Q: The target is HB, from Eubacteriales: MNKTELIAAVAEDVGVGKKDTEQVLNAFFSTVQETLKQNDKVQIPGFGSFEVRERAARTGRNPHTGETIEIAAAKVPAFKPEKGLKDAIQ

The starting binder is: GEDAYIVINDENVLAYLDKDEDGDIALYLLEIPKEGEDNPAAMSMIVNDPEKAAKLLEKKLKESKDPMQAFFEAMFILLYEADPEAMKKLLKQ

Predicted complex (target, then binder):
């Protein structure tokens, strides 16, 4: 499924035009990004949350070349689905 | 043994698969800092099918000039395919 197919499927199910659906999705992405830049959470009951989590330093390996890089420790935003959604994504 | 699995490493982005602190596999995207940039954007999400998620993100990154938009698009596609009702609830008013 691509973005165009996603917009079409959602627009049909909600009963709203594709243009309006796309605008809502784009606004959602922008709002989440701005909220996370301010180090705030986005909590969506029944769906999940976006929040900043700490990630330890890691060694990354390129599976094609075997070469490694060091990935510094950082605070990385994460989407965490609620249990029901987490169990569904397989 | 426990190395992160690099999906893309170029001048603009680093994307990789790794276990999070809870033991779940997550897909990470980090924008490479440009000169003078202090807090480059980053995002991650738990994935149940790491190969599918990585291939989708790689495709979206090739199609888009905005890595974070590419990540969000891939994320919503994966979530919609997993649970269409959750996505409908998110967008329905």
């Amino acid at each position: 499924m691509n973005k165009t197919e996603l917009i079409a499927a959602v627009a049909e199910d909600v009963g709203v035009g594709k243009k309006d659906t796309e605008q809502v999705l784009n606004a959602f992405f922008s709002t989440v990004q701005e909220t996370l830049k301010q180090n705030d959470k986005v909590q969506i009951p029944g769906f999940g949350s976006f929040e900043v989590r700490e990630r330890a330093a890691r060694t990354g390996r390129n599976p094609h070349t075997g070469e490694t890089i060091e990935i510094a420790a950082a605070k990385v935003p994460a989407f965490k689905p609620e249990k029901g959604l987490k169990d569904a994504i397989q | 043994g426990e190395d992160a699995y690099i999906v893309i490493n170029d001048e603009n982005v680093l994307a990789y698969l790794d276990k999070d602190e809870d033991g779940d596999i997550a897909l990470y995207l980090l924008e490479i800092p440009k000169e003078g940039e202090d807090n480059p954007a980053a995002m991650s999400m738990i994935v149940n099918d790491p190969e599918k998620a990585a291939k989708l993100l790689e495709k979206k990154l090739k199609e888009s000039k905005d890595p974070m938009q590419a990540f969000f698009e891939a994320m919503f596609i994966l979530l919609y395919e997993a649970d269409p009702e959750a996505m409908k609830k998110l967008l329905k008013q």

A: All structures and binding outcomes here are computed predictions, not measurements.

Q: Does E21D/N48Y/K88R in the binder make its association with the target less stable?

A: No, predicted stability is about the same, so the starting binder remains the parent sequence on which variants are built. The shorter D21 loses the salt bridge to target R53. Y48 gives up a hydrogen bond to the backbone of target I89 but adds contact with target K86, while R88 preserves the salt bridge to target D13. The gains and losses may cancel.

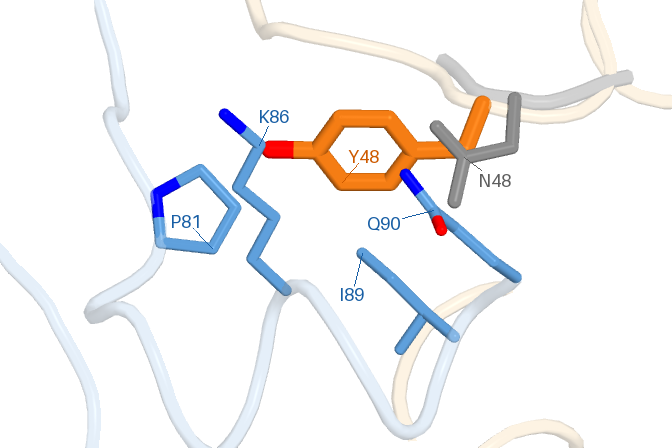
Binder N48Y, with the old side chain gray, the new one orange, and target P81, K86, I89 and Q90 blue. Here and below, any dashes link polar atoms that lie close in one sampled model; a bond that most other predictions lack is treated as absent in the text.

Q: So if I introduce A42L, does binding go down?

A: Yes, predicted binding drops sharply, and A42 stays. This alanine, on the binder's fourth strand, rests against target V76. The variant has no reliably modelled complex, so it is only an inference that leucine is too bulky for the space.

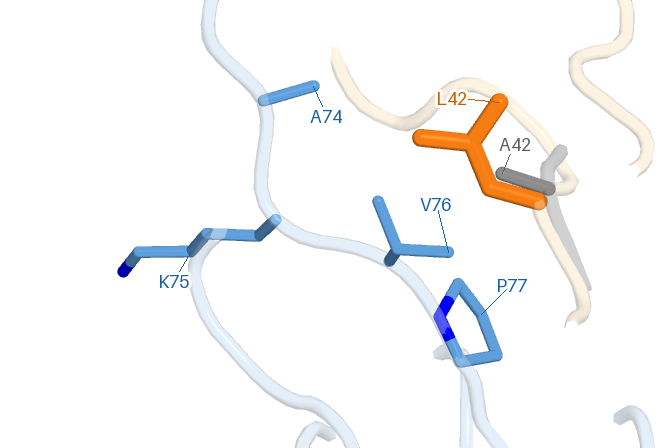
Binder A42L beside target A74, K75, V76 and P77.

Q: Could D3E cost the binder some of its grip on the target?

A: No, the predicted grip stays as before, and so does the parent sequence. Either acid in this binder loop forms a salt bridge with target R61. Glutamate loses contact with target T59, apparently at little cost.

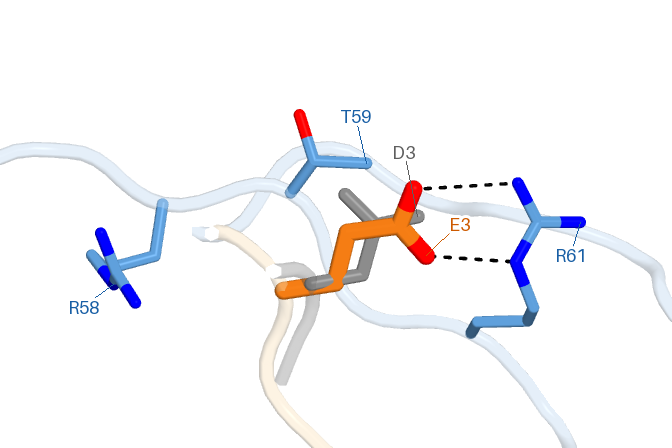
Binder D3E with target R58, T59 and R61.

Q: Does D49N/F72L/A82I make the association less stable?

A: Yes, it is predicted to be less stable, and the variant is set aside. In the parent's second helix, F72 sits among target F29, V32, Q33 and F50, and A82 touches target I89. Binder loop residue D49 has no consistent partner. Shrinking the aromatic side chain could leave a gap, and enlarging the alanine could cause crowding, but the variant's placement is too uncertain to tell.

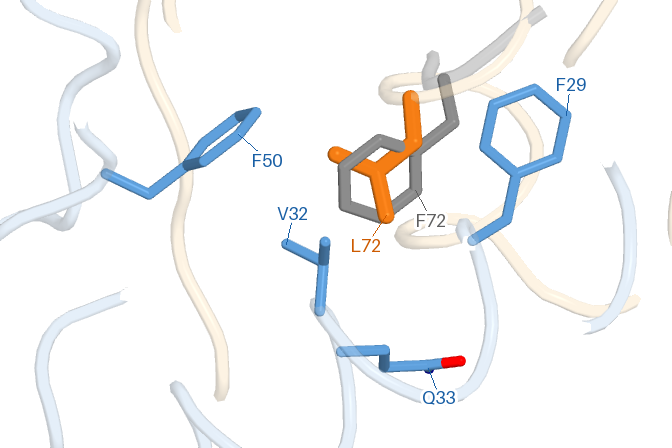
Binder F72L among target F29, V32, Q33 and F50.

Q: If I introduce K60E/L91F, does binding go down?

A: No, predicted binding goes up, and this becomes the parent sequence. In the binder's third helix, L91 touches target V10, whereas F91 also reaches target L25. In the first helix, K60 only grazes target N2 and K3, and E60 has no lasting contact. Fuller hydrophobic packing by the ring is a plausible cause, though removing a positive charge near target K3 may help too.

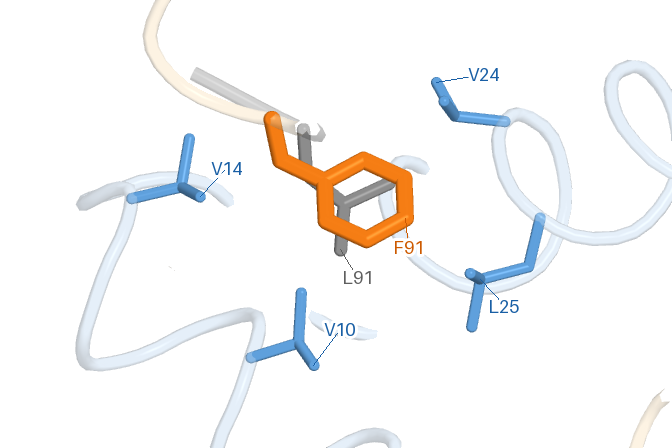
Binder L91F with target V10, V14, V24 and L25.

Q: Could E2R/D24T cost the binder some grip?

A: Yes, the modelled grip loosens greatly, so neither is kept. Binder residue 2 still hydrogen-bonds to target R58 through its backbone, but T24, on the third strand, loses the salt bridge to target K86. Bridges from binder D20 and D22 to target K80, and from binder E21 to target R53, also disappear. Both substitutions make the binder less negative, which probably suits this basic surface poorly.

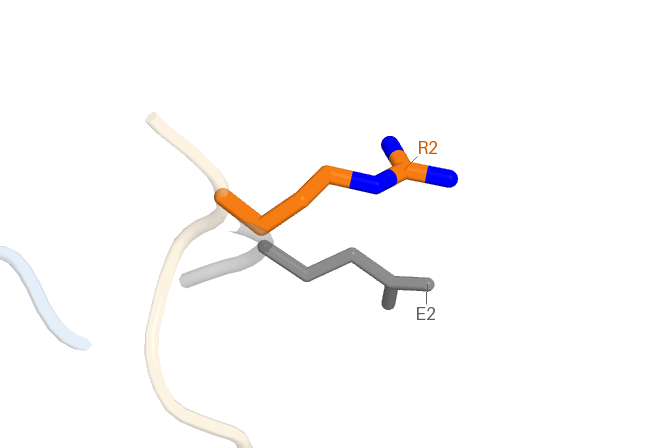
Binder E2R, with no target residue near enough to be drawn.

Q: Does E81F destabilize the association?

A: Yes, computed stability falls, and E81 stays. From the second helix, the glutamate lies against target M1 and hydrogen-bonds to its backbone. Phenylalanine's side chain cannot make that bond and finds no regular partner, which may explain the decline. Contacts from binder Y28 to target V76 and binder M68 to target Q33 also go.

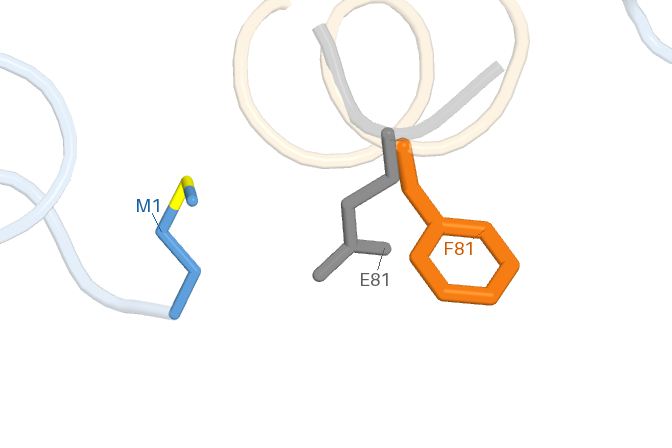
Binder E81F near target M1.

Q: So with I6V/E73D/L79I, does binding go down?

A: No, it is predicted to go up, and all three enter the parent sequence. V6, on the first strand, loses target N62 but keeps target G60, R61 and I69, including the backbone hydrogen bond to R61. In the second helix, D73 retains the salt bridge to target K3, and I79 keeps target F47, F79 and L85 while losing I89. These contacts do not explain the gain, although a new salt bridge elsewhere, from binder D18 to target R55, may contribute.

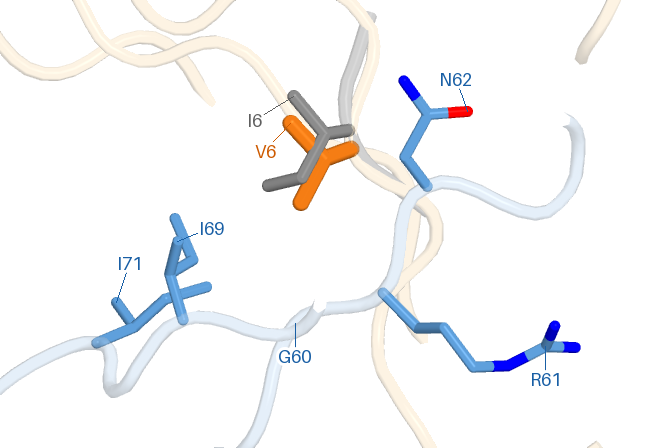
Binder I6V alongside target G60, R61, N62, I69 and I71.

Q: Could E2N/N48F/E81N weaken the binder's grip?

A: Yes, the predicted grip is far looser, and the parent sequence stands. In the parent, E2's backbone bonds to target R58, loop residue N48 hydrogen-bonds to the backbone of target I89 and Q90, and E81 touches target M1. The variant yields no trustworthy arrangement, so the cause is unclear. An earlier variant tolerates Y48, which argues against blaming the ring alone.

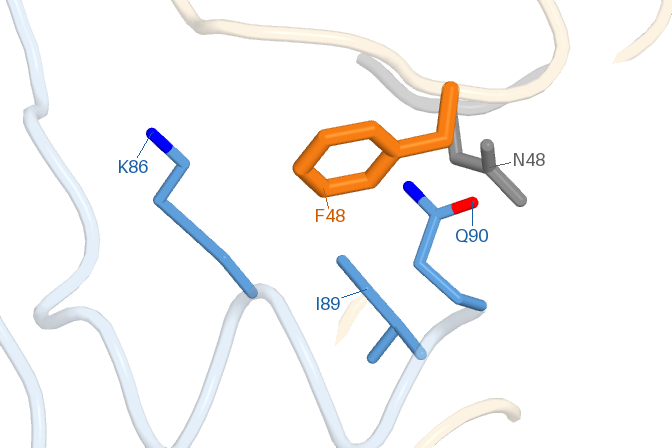
Binder N48F with target K86, I89 and Q90.

Q: Does D20N/E21D/F91Y make the complex less stable?

A: Yes, the modelled complex is less stable, so none carries forward. Binder N20 and D21 lose the salt bridges to target K80 and R53, respectively. Y91 keeps target V10, V14, T21 and V24 but loses L25. Since E21D also appears in a neutral variant, the missing charge at 20 or the hydroxyl in a largely nonpolar site seems the likelier cause.

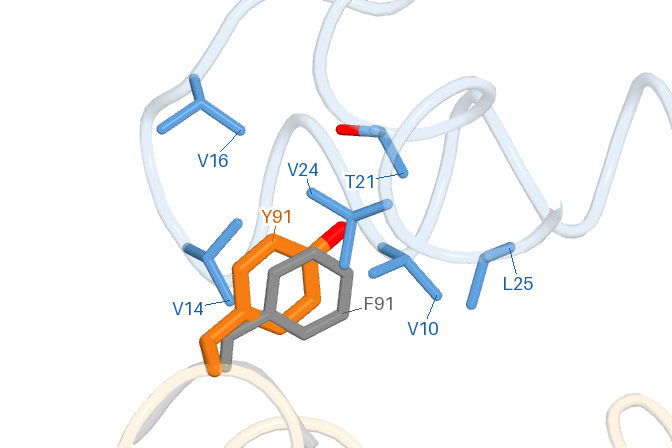
Binder F91Y among target V10, V14, V16, T21, V24 and L25.

Q: If I introduce D3E/Y5F, does binding drop?

A: No, predicted binding holds steady, and the parent sequence is unchanged. Binder E3 keeps the salt bridge to target R61. On the first strand, F5 lies against target P63 just as tyrosine does, suggesting that the hydroxyl adds little.

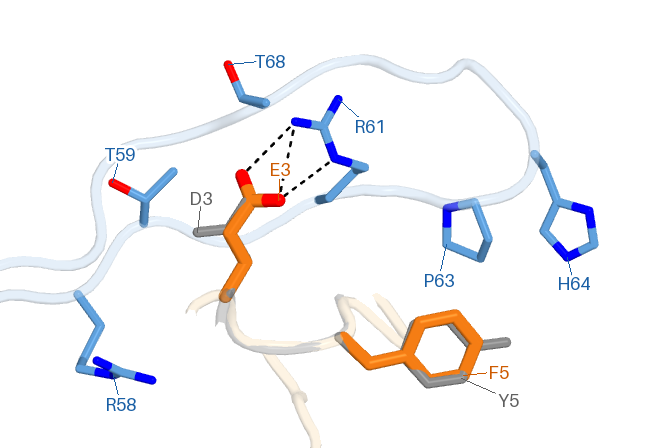
Binder D3E/Y5F with target R58, T59, R61, P63, H64 and T68.

Q: Could E21Q/D24E/M43N cost the binder some of its hold?

A: Yes, the computed hold loosens, and the variant is dropped. Binder Q21 loses the salt bridge to target R53, while E24 keeps the one to target K86. On the fourth strand, M43 nestles against target F50 and P77, but N43 merely brushes target V76 and P77. A short polar side chain probably covers this hydrophobic patch poorly, though its effect is not isolated.

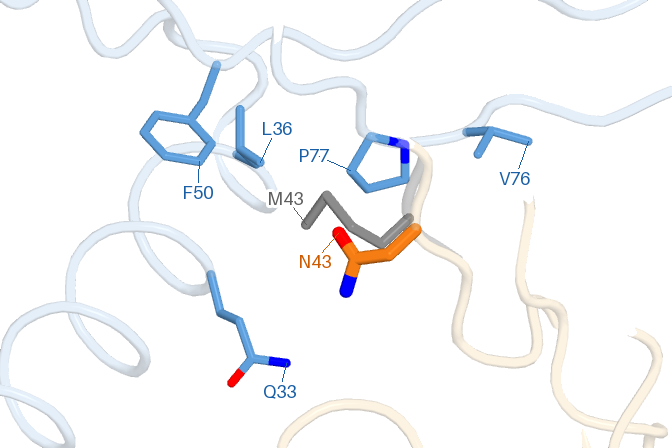
Binder M43N with target Q33, L36, F50, V76 and P77.

Q: Does V6N/M68H make the association less stable?

A: Yes, it is predicted to be much less stable, and neither is adopted. Binder N6 keeps the backbone bond to target R61 and contact with I69, but trades packing against target G60 and R61 for N62. In the second helix, H68 keeps target F29 and loses Q33. Both replace nonpolar side chains with polar ones, which may be costly to bury.

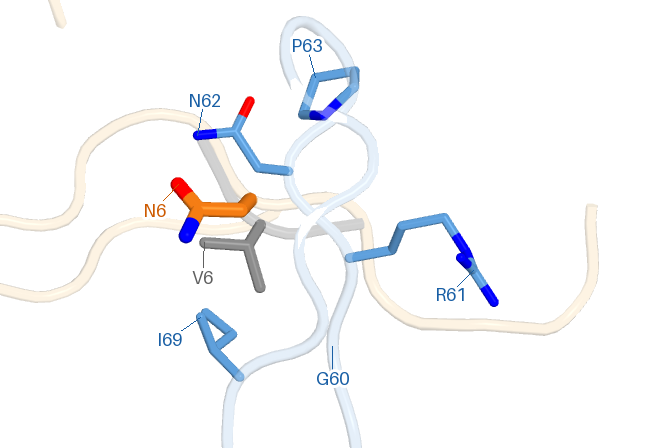
Binder V6N beside target G60, R61, N62, P63 and I69.

Q: And if I introduce A4D/D18I/M68L, does binding go down?

A: Yes, predicted binding falls steeply, so the parent sequence stays. On the first strand, D4 gains a salt bridge to target R58 but loses a backbone hydrogen bond to target T59. On the second, I18 still touches target R58 but cannot form aspartate's bridges to R55 and R58. Binder L68 keeps methionine's partners, target F29 and Q33, so the strand substitutions look more responsible.

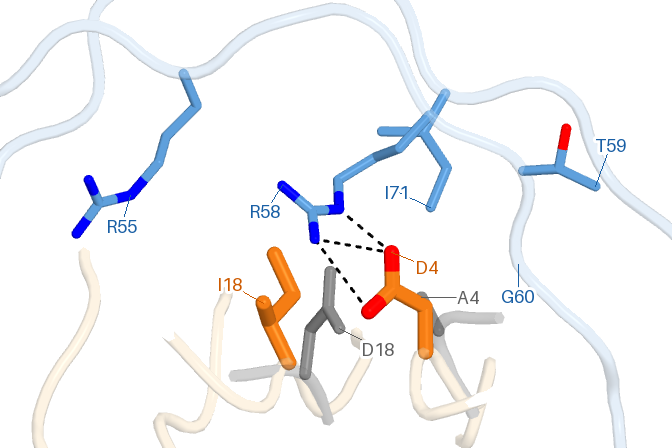
Binder A4D/D18I with target R55, R58, T59, G60 and I71.

Q: Could L90I cost the binder some grip?

A: No, the predicted grip tightens, and L90I joins the parent sequence. This third-helix residue keeps target F28 and F47 and loses I44. Elsewhere, binder I46 gains contact with target K86, and binder D49 forms a backbone hydrogen bond with target Q90. The local contacts do not account for the gain; the different branching may let the binder settle more favorably.

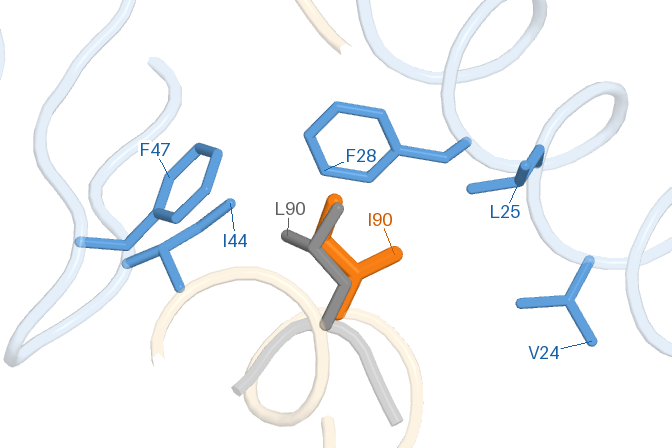
Binder L90I among target V24, L25, F28, I44 and F47.

Q: Does Y28N/L56R/E60R reduce the stability of the association?

A: Yes, computed stability is far lower, and none is retained. On the third strand, N28 still hydrogen-bonds to target R55 but lacks the ring's packing against target R55 and V76. In the first helix, R56 loses a faint contact with target M1, while R60 bonds to that residue's backbone and touches target N2. The missing ring and the added positive charge are both plausible causes.

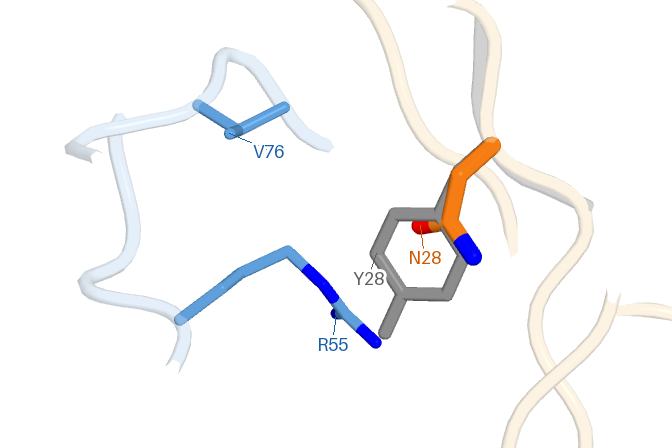
Binder Y28N beside target R55 and V76.

Q: So if I introduce L14V/A54K, does binding decline?

A: Yes, a large drop is predicted, leaving the parent sequence as it is. On the second strand, L14 reaches target I69 and I71, whereas the shorter valine only skims I69. That lost packing may matter. Binder position 54, in the first helix, has no regular target contact in either form, though lysine could affect the binder's own fold or charge.

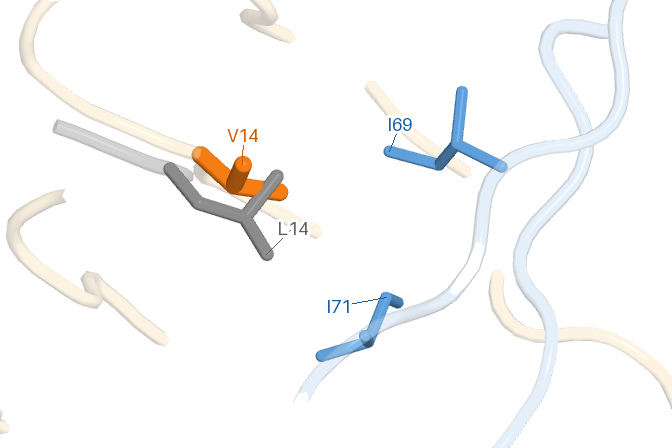
Binder L14V with target I69 and I71.

Q: Could V6A/D18S/M45L loosen the binder's grip?

A: Yes, the modelled grip is much looser, and the variant is discarded. Binder A6 keeps the backbone bond to target R61 but loses its packing against target G60, R61 and I69. S18 offers a hydrogen bond to target R58 in place of salt bridges to R55 and R58. L45, on the fourth strand, keeps target F79 but loses I89. Any of these losses could contribute.

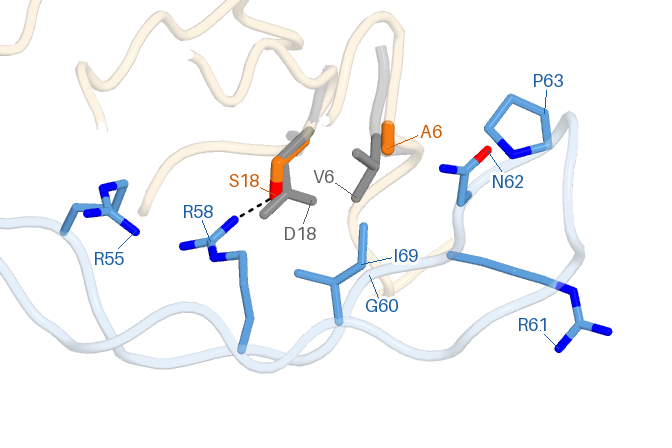
Binder V6A/D18S with target R55, R58, G60, R61, N62, P63 and I69.

Q: Which sequence comes out best overall?

A: The one carrying I6V/K60E/E73D/L79I/L90I/F91, with F91 coming from L91F. It is predicted to bind far better than the starting binder, with a confidently modelled interface.

Its sequence is: GEDAYVVINDENVLAYLDKDEDGDIALYLLEIPKEGEDNPAAMSMIVNDPEKAAKLLEKELKESKDPMQAFFDAMFILIYEADPEAMKKIFKQ

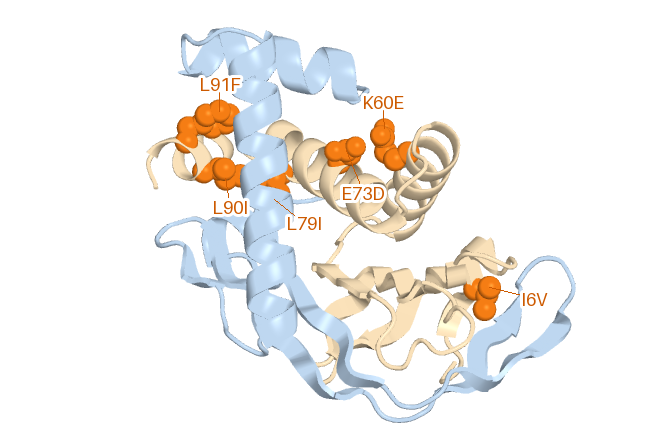
The whole final complex, with the target pale blue, the binder pale orange and side chains that differ from the start as orange spheres.

Q: What does this target want from a binder?

A: The predictions favor nonpolar helix surfaces against the target's hydrophobic face. Binder F72 meets target F29, V32 and F50; I79 and I90 share target F47; and F91 fits among target V10, V14, V24 and L25. Of the retained substitutions, only L90I shows its benefit in isolation.

Along the binder's strands, they favor backbone pairing, from A4 and V6 to target R61 and from S44 to target P77 and F79, supported by closely fitted side chains. That means valine at 6 and leucine at 14 against target I69, tyrosine at 28 and a small alanine at 42 against target V76, and methionine at 43 against target F50. They also favor acids at binder 18, 20 and 24, facing target R55 and R58, K80, and K86, respectively. Binder positions 3 and 5 tolerate conservative swaps.

The predictions argue most directly against leucine at binder 42 and phenylalanine at 81. With less certainty, because the substitutions come in groups, they also disfavor adding positive charge, removing those acids, and putting polar or undersized side chains at the hydrophobic contacts.